The target is a bacterial HTH HARE-type domain-containing protein.

Target sequence: MATKKTTKKAPAKKVTKTTRAAKPDGKLSQLDAAVKVLGESGTPMTTKAMIEAMATKGYWTSPGGATPAQTLYSAILRELQKKGADARFTKVDRGQFTLKQ

Starting nanobody, numbered sequentially along the chain: EVQLVESGGGVVQPGGSLRLSCAASGFTLSGYPLYWYRQAAGIERELIASIISGGTLKYVDSVKGRFTISRDNSENTMYLQMNSLRAEDTGLYYCAAILRRGNIGTFYWGQGTLVTVSS

In silico complex, binder last:
């Protein structure tokens, strides 16, 4: 299957908004990777645990020197606030999150 | 009042079987994510099996093929069938559920039932 001419990519047209989440080679965004690891784990997770899992599985990795667990925590809270009942997450005690049914 | 009560723990020899029960009251099990955790002495509680969204069953690798989680909605009870038990399965076994209100979930835990696997 001649799947993908990987030479073809979208960043060519976003000259005015280059601050979207980093998009390393075919990896998920941080928030999408969080959804993926929560679905795979079958239990609630802290953002620290999610960051470790997504890095181990190759879905997303932090740039050096960053505090990715804090960044992820804020991103999830923003989705909860912005999307209300449509958010993909449920907040559980002790700083944990799980997927909304 | 929400309660979960485990039962069925005991002492068995390696290779033996036990069936744990988790009776729920104050809510209906079928609407919520359900879990079995275990805790060996000196170690944090670890997930071993779950029933999550859509009835999907999850198991950690160390129990796959030996343990089976199930639910009987008519008895409002969850079960853990444990076969081919090993010494490393010794520990206190807890059932848990997450009850949701809006975007907030709360874990409810049972008190635990002790399983000892020894010759």
């Amino acid at each position: 299957m001649a799947t993908k001419k990987t030479t073809k990519k979208a960043p060519a047209k976003k000259v005015t908004k280059t601050t979207r989440a980093a998009k390393p080679d075919g990896k998920l965004s941080q928030l999408d990777a969080a959804v993926k690891v929560l679905g795979e784990s079958g239990t609630p997770m802290t953002t620290k645990a999610m960051i470790e899992a997504m890095a181990t599985k190759g879905y997303w990795t932090s740039p050096g020197g960053a505090t990715p667990a804090q960044t992820l925590y804020s991103a999830i809270l923003r989705e909860l606030q912005k999307k209300g009942a449509d958010a993909r997450f449920t907040k559980v005690d002790r700083g944990q999150f799980t997927l909304k049914q | 009042e929400v309660q979960l009560v485990e039962s069925g723990g005991g002492v068995v020899q390696p290779g033996g079987s036990l069936r744990l029960s988790c009776a729920a009251s104050g809510f209906t099990l079928s609407g919520y994510p359900l879990y079995w955790y275990r805790q060996a002495a000196g170690i944090e509680r670890e997930l071993i099996a779950s029933i999550i969204s859509g009835g999907t069953l999850k198991y950690v690798d160390s129990v796959k093929g030996r343990f089976t989680i199930s639910r009987d909605n008519s008895e409002n009870t969850m079960y853990l069938q444990m076969n081919s038990l090993r010494a490393e399965d010794t520990g206190l076994y807890y059932c848990a559920a997450i009850l949701r209100r809006g975007n907030i979930g709360t874990f409810y835990w049972g008190q635990g039932t002790l399983v000892t696997v020894s010759s």

All structures and outcomes here are computed predictions, not laboratory measurements.

Step 1. The binder's Lys58, in CDR2, grazes target Gly39, Glu40 and Gly42, while its Arg100, in CDR3, rests on target Thr90. What do K58S and R100P do?

Prediction: The pair is expected to reduce affinity, and the starting design remains the parent sequence. No reliable binding arrangement emerges. Proline may restrict the CDR3 backbone, though losing the lysine could also matter.

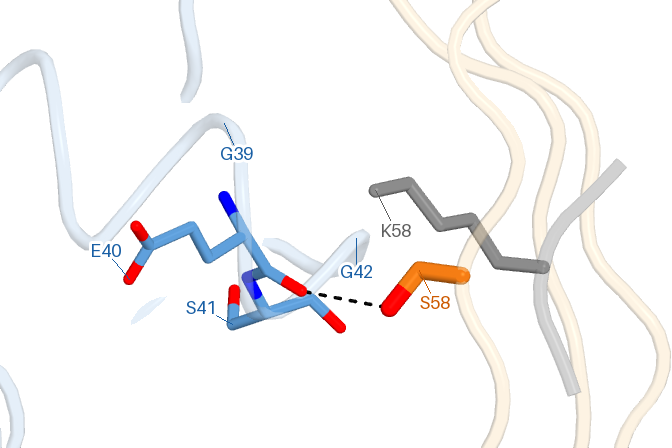
K58S beside target residues Gly39 to Gly42, with the old side chain in gray, the new one in orange and the target in blue. Here and below, any dashes link polar atoms that lie close in one sampled model; only those that persist from model to model count as bonds in the text.

Step 2. Binder Ser53, in CDR2, just reaches target Gln101, and Phe107, in CDR3, lies against target Pro44 and Val92. How do S53V and F107L fare?

Prediction: They are favored by the calculation, and both enter the parent sequence. Val53 packs against target Gln101 and hydrogen-bonds to it through the backbone. Leu107 only skims target Val92 and Asp93, while binder Asn103 gains a hydrogen bond to target Lys100. Closer contact with the target's C-terminal end may outweigh the lost aromatic packing, but neither substitution is tested alone.

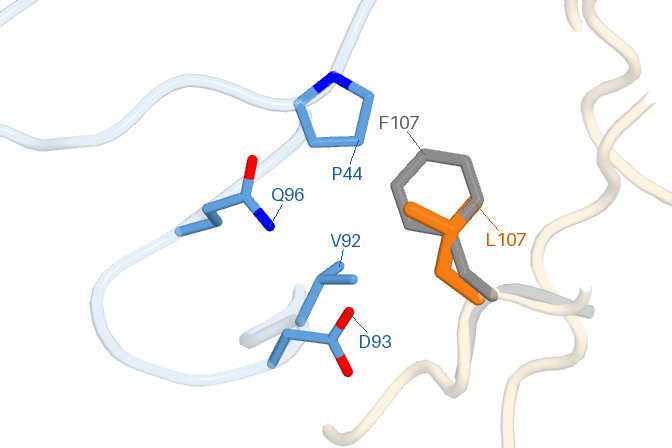
F107L with target Pro44, Val92, Asp93 and Gln96.

Step 3. Binder Arg100 contacts target Thr90 and the similarly charged Lys100, and binder Leu107 brushes target Val92 and Asp93. What follows from R100H and L107P?

Prediction: Binding is predicted to weaken greatly, so neither is kept. The variant cannot be placed on the target with confidence. Proline removes a backbone NH and may distort the nearby stretch of CDR3 that pairs with target Lys91.

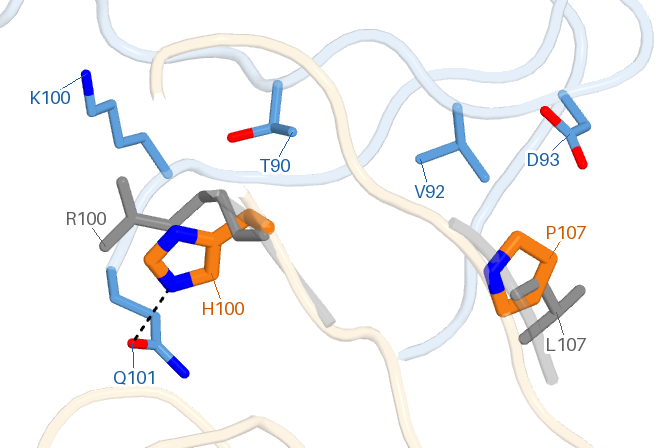
R100H and L107P near target Thr90, Val92, Asp93 and Lys100.

Step 4. Binder Val53 sits against target Gln101. Asn103, in CDR3, touches target Leu80 and hydrogen-bonds to Lys100 and the backbones of Gly84 and Lys91. What about V53N with N103G?

Prediction: The calculation strongly disfavors them, and the parent sequence stands. The bound position is uncertain. Glycine has no side chain to offer Leu80 and loosens the loop, while asparagine makes position 53 polar; either could be costly.

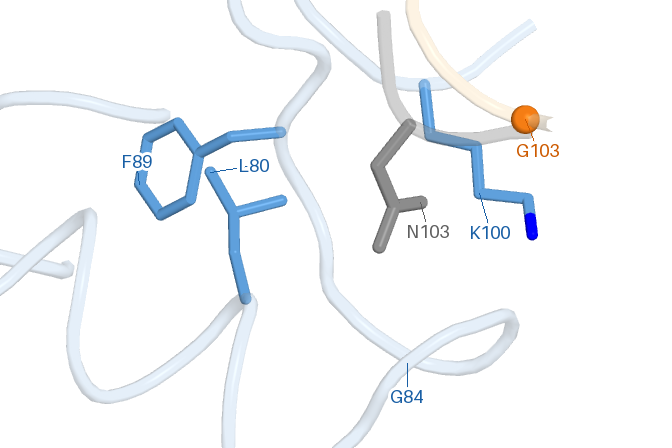
N103G among target Leu80, Gly84, Phe89 and Lys100.

Step 5. Binder Ile52, in CDR2, lightly contacts target Gly42 and Gln101, and Gly105, in CDR3, shares a backbone hydrogen bond with target Lys91. What happens with I52V and G105A?

Prediction: A large loss of affinity is expected, and both are dropped. No dependable complex is found. Glycine fits tight spaces and unusual backbone angles, so even an added methyl group might disturb the pairing with Lys91.

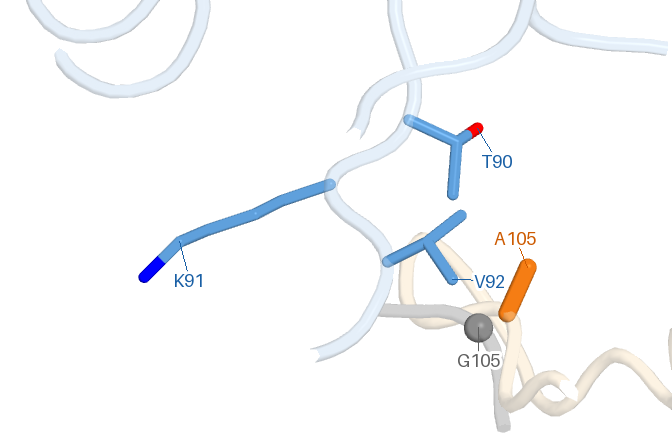
G105A beside target Thr90, Lys91 and Val92.

Step 6. Binder Arg100 lies against target Thr90 and Lys100, while binder Asn103 engages target Leu80, Gly84, Lys91 and Lys100. How do R100A and N103V compare?

Prediction: Computed binding is essentially unchanged, and the parent sequence is retained. Ala100 hardly reaches Thr90. Val103 keeps the backbone bond to Lys91 and packs against Leu80 and Gly84, and binder Ile98 gains contact with target Thr98. New packing and relief of charge repulsion may offset the lost hydrogen bonds.

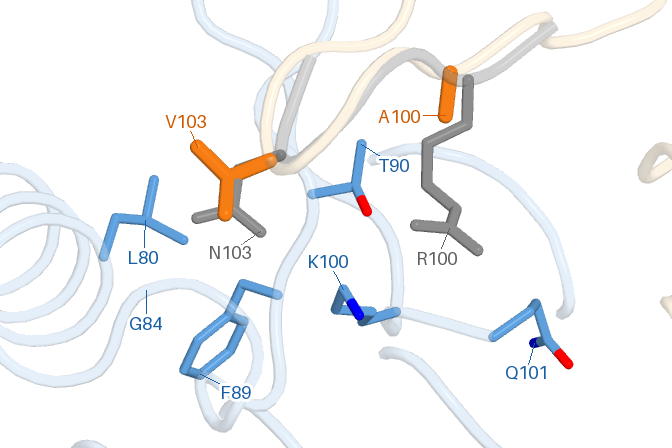
N103V and R100A with target Leu80, Gly84, Thr90 and Lys100.

Step 7. With binder Arg100 next to target Thr90 and Lys100, and binder Gly105 bonded to the backbone of target Lys91, what do R100Q and G105V bring?

Prediction: They are heavily disfavored by the calculation and discarded. The nanobody has no clear placement. Since step 6 tolerates losing the arginine, suspicion falls on the branched valine crowding the paired backbones.

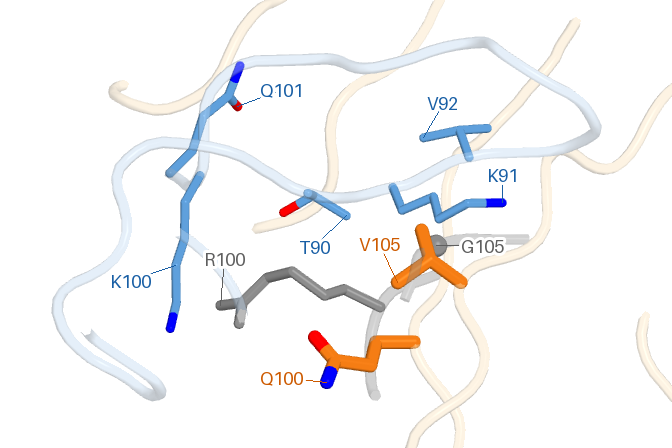
G105V and R100Q laid onto the parent's pose, near target Thr90, Lys91, Val92 and Lys100.

Step 8. Binder Tyr35, in CDR1, covers target Thr43 and Pro44, and Ile98, in CDR3, meets the same proline. What is the effect of Y35V and I98M?

Prediction: They are expected to reduce affinity sharply and are not adopted. No trustworthy pose results. Valine is probably too short to replace the ring, and flexible methionine may support Pro44 less well than isoleucine.

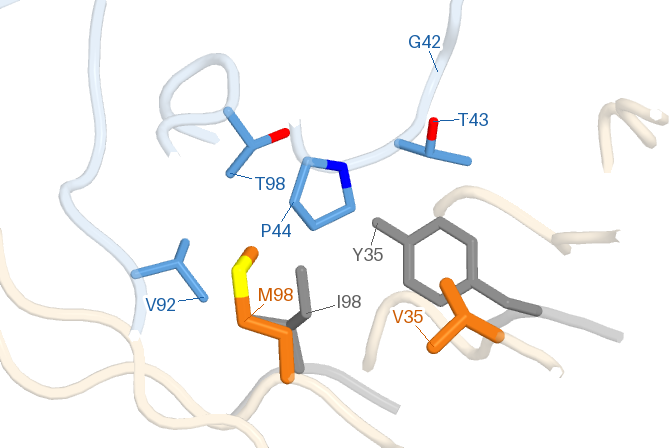
I98M and Y35V around target Thr43, Pro44, Val92 and Thr98.

Step 9. In the binder's CDR1, Tyr32 has no consistent target contact and Pro33 grazes target Gln101. In CDR3, Ile104 leans on target Lys91. What comes of Y32Q, P33D and I104L?

Prediction: The trio is predicted to strengthen binding and joins the parent sequence. Neither Gln32 nor Asp33 holds a stable contact, and Leu104 only brushes target Thr90 and Lys91. The contacts do not explain the gain.

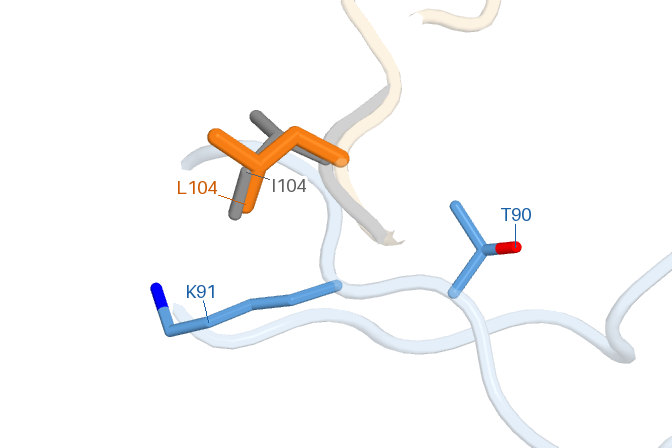
I104L next to target Thr90 and Lys91.

Step 10. Binder Tyr35 rests on target Thr43 and Pro44, Asn103 meets target Leu80, Gly84 and Lys91, and Leu104 skims target Thr90 and Lys91. What if Y35R, N103S and L104Q are combined?

Prediction: Much weaker binding is predicted, leaving the parent sequence as it is. The complex cannot be modelled reliably. Trading a ring and a leucine for flexible polar side chains, while shortening residue 103, may remove too much packing.

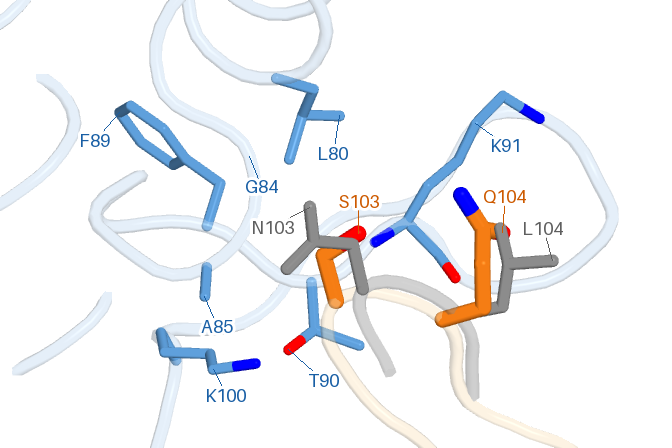
N103S and L104Q overlaid on the parent's pose, with target Leu80, Gly84, Thr90 and Lys91.

Step 11. In the binder's CDR2, Ser50 hydrogen-bonds to the backbone of target Gly42, and Val53 now touches target Gln101 only lightly. How do S50Y and V53I perform?

Prediction: The calculation disfavors them, and neither carries forward. Tyr50 packs against Gly42 and Ile53 against Gln101, but the serine's hydrogen bond is gone. This target loop may be better served by a small hydrogen-bond donor than by bulk.

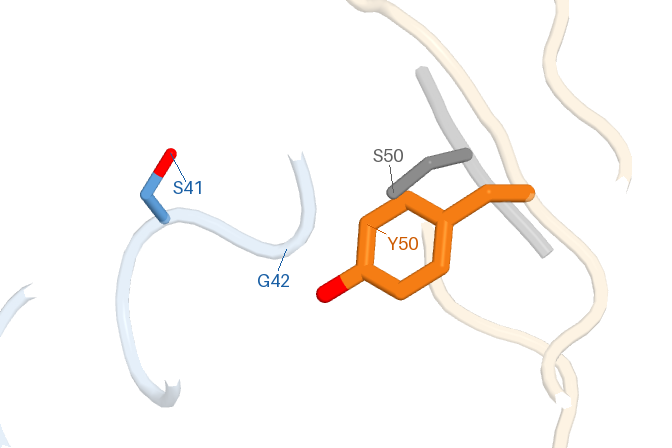
S50Y beside target Ser41 and Gly42.

Step 12. Binder Ser50 bonds to target Gly42, and binder Arg100 now hydrogen-bonds to target Thr90 and the backbone of Leu99. Where do S50D and R100L lead?

Prediction: Expected affinity falls steeply, and the pair is set aside. No convincing binding mode appears. Aspartate cannot normally donate a hydrogen bond to a backbone carbonyl, and leucine's side chain forms none, so both sites probably lose polar contacts.

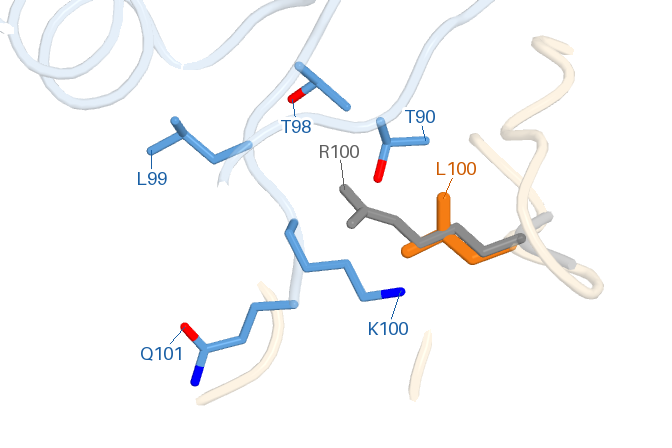
R100L superimposed on the parent's pose, near target Thr90, Leu99, Lys100 and Gln101.

Step 13. Binder Tyr35 and Ile98 both contact target Pro44, with the tyrosine also covering Thr43. What results from Y35T and I98L?

Prediction: These substitutions are predicted to weaken binding and are not kept. Thr35 merely grazes target Gly42, and Leu98 packs against target Val92 instead. Both have left Pro44, a plausible source of the loss.

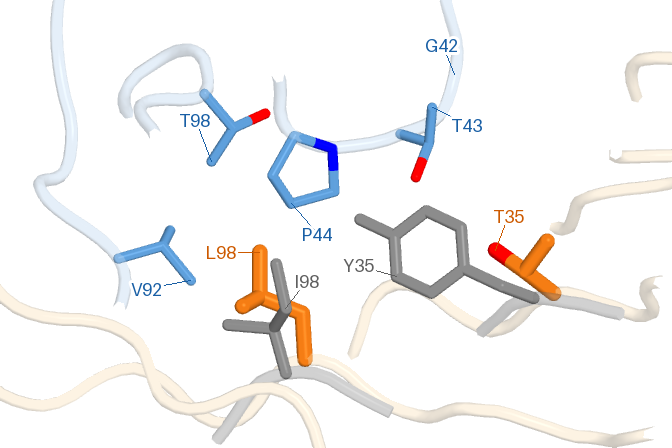
I98L and Y35T with target Gly42, Thr43, Pro44 and Val92.

Step 14. Binder Asn103 touches target Leu80 and bonds to the backbones of Gly84 and Lys91, while binder Leu107 sits loosely by target Val92, Asp93 and Gln96. What do N103H and L107Y change?

Prediction: The variant is strongly disfavored by the calculation, so the parent sequence stays. His103 retains the Leu80 and Lys91 contacts but loses the bond to Gly84. Tyr107 packs against target Pro44 and Val92 and makes a backbone hydrogen bond to Asp93. Added contacts are thus no guarantee of improvement: the lost bond may matter, or a ring at 107 may seat the loop less well.

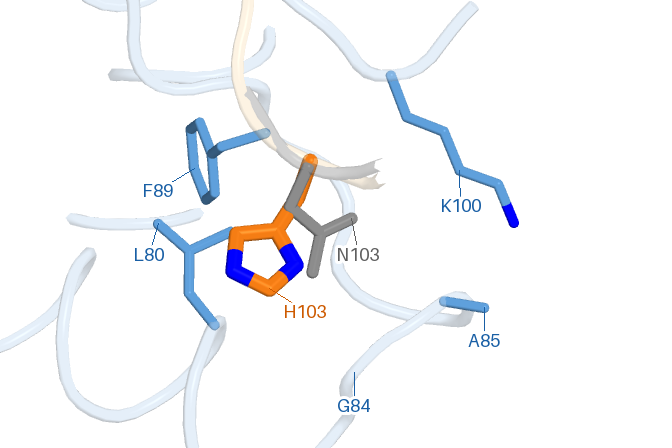
N103H among target Leu80, Gly84, Ala85, Phe89 and Lys100.

Step 15. Binder Leu34, in CDR1, makes no lasting target contact, and binder Arg100 hydrogen-bonds to target Thr90 and Leu99. What is the outcome of L34I and R100E?

Prediction: They are expected to enhance affinity, and both pass into the parent sequence. Glu100 packs against target Thr90 and Gln101, hydrogen-bonding to the former and to the latter's backbone. Binder Val53 also gains contact with target Leu99. A negative charge probably suits the neighborhood of target Lys100 better than a positive one. Ile34 still has no steady contact, though it could contribute indirectly.

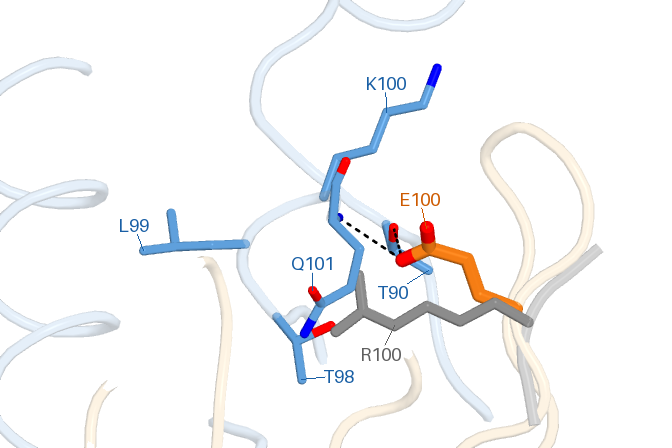
R100E beside target Thr90 and residues Thr98 to Gln101.

Step 16. Binder Gly54, in CDR2, just meets target Gln101, and binder Asn103 contacts target Leu80 while bonding to Gly84, Lys91 and Lys100. How do G54Y and N103R turn out?

Prediction: Weaker binding is predicted, and both are left behind. Tyr54 finds no stable partner. Arg103 packs against Leu80 and Gly84 and bonds to the backbones of Leu80 and Lys91, but the hydrogen bonds to Gly84 and Lys100 disappear. Its positive charge may also be unwelcome near Lys100.

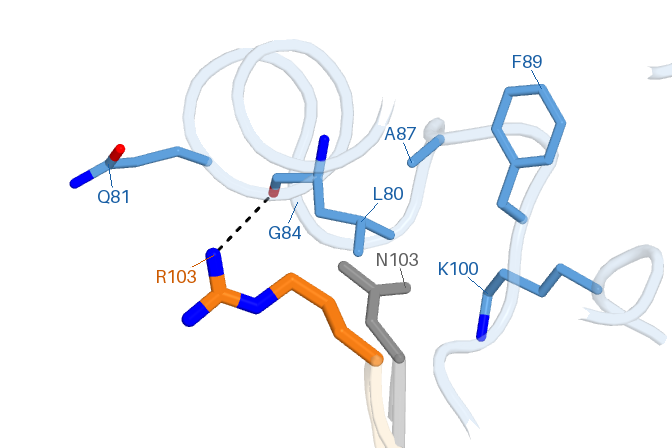
N103R with target Leu80, Gln81, Gly84 and Lys100.

Step 17. Binder Val53 lies against target Leu99 and Gln101, and binder Glu100 hydrogen-bonds to target Thr90 and Gln101. What happens under V53N and E100L?

Prediction: They are expected to reduce affinity greatly, and the parent sequence is unchanged. Asn53 only grazes target Leu99 and Lys100, and Leu100 scarcely reaches Thr90 and Gln101. Binder Leu104 gains packing with target Lys91 and Gly105 a backbone bond to target Asp93, but Asn103 loses target Leu80 and Gly84. CDR3 appears to shift once the hold on the target's C-terminal end loosens.

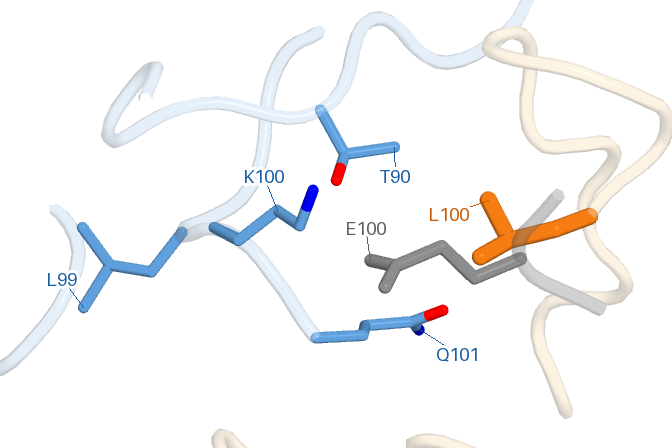
E100L near target Thr90, Leu99, Lys100 and Gln101.

Step 18. Binder Tyr35 covers target Thr43 and Pro44, Asn103 engages target Leu80, Gly84, Lys91 and Lys100, and Gly105 pairs with target Lys91. What do Y35L, N103R and G105Y do together?

Prediction: The calculation disfavors them by a wide margin, and none is retained. No credible pose is obtained. A ring at 105 may obstruct the backbone pairing, while removing the ring at 35 probably sacrifices packing.

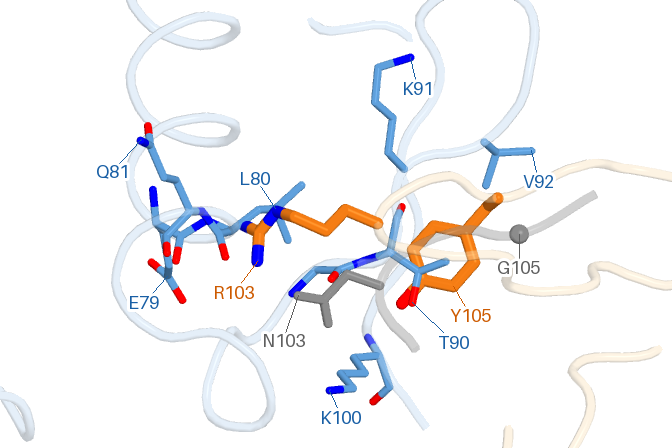
N103R and G105Y laid onto the parent's pose, with target Leu80, Thr90, Lys91, Val92 and Lys100.

Which design comes out best overall?

It is the parent sequence from step 15, carrying Y32Q, P33D, L34I, S53V, R100E, I104L and F107L. It is predicted to bind far better than the starting nanobody, with moderate confidence in the modelled interface.

Final sequence: EVQLVESGGGVVQPGGSLRLSCAASGFTLSGQDIYWYRQAAGIERELIASIIVGGTLKYVDSVKGRFTISRDNSENTMYLQMNSLRAEDTGLYYCAAILERGNLGTLYWGQGTLVTVSS

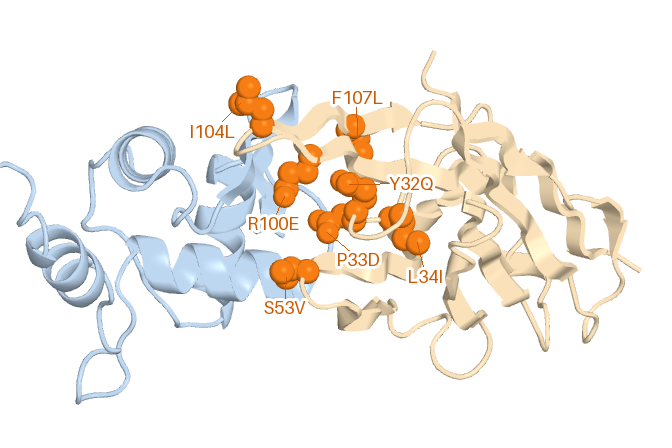
The whole final complex, with the target in pale blue, the binder in pale orange and the side chains that differ from the start as orange spheres.

What does this target want from a binder?

The predictions favor a CDR3 that pairs its backbone with target Lys91 through binder positions 103 and 105, with glycine at 105. Asparagine at 103 also reaches target Leu80, Gly84 and Lys100, although valine appears tolerable. At the target's C-terminal end, they favor binder Glu100 for hydrogen bonds to Thr90 and Gln101, and a compact hydrophobic binder Val53 against Leu99 and Gln101. Binder Asp33 also bonds to Gln101 in the final model, and Ile98 packs against target Thr98.

Along target residues Gly39 to Pro44, the favored binder has an aromatic Tyr35 over Thr43 and Pro44 and a small donor, Ser50, at Gly42. Binder Ile52 and Lys58 and framework residues Tyr37 and Leu47 complete that patch.

The calculation disfavors every variant that enlarges binder Gly105, replaces Tyr35 or Ser50, introduces proline into CDR3, or places asparagine at 53, leucine at 100 or arginine at 103. Because substitutions always come in groups, these preferences for individual positions remain inferences.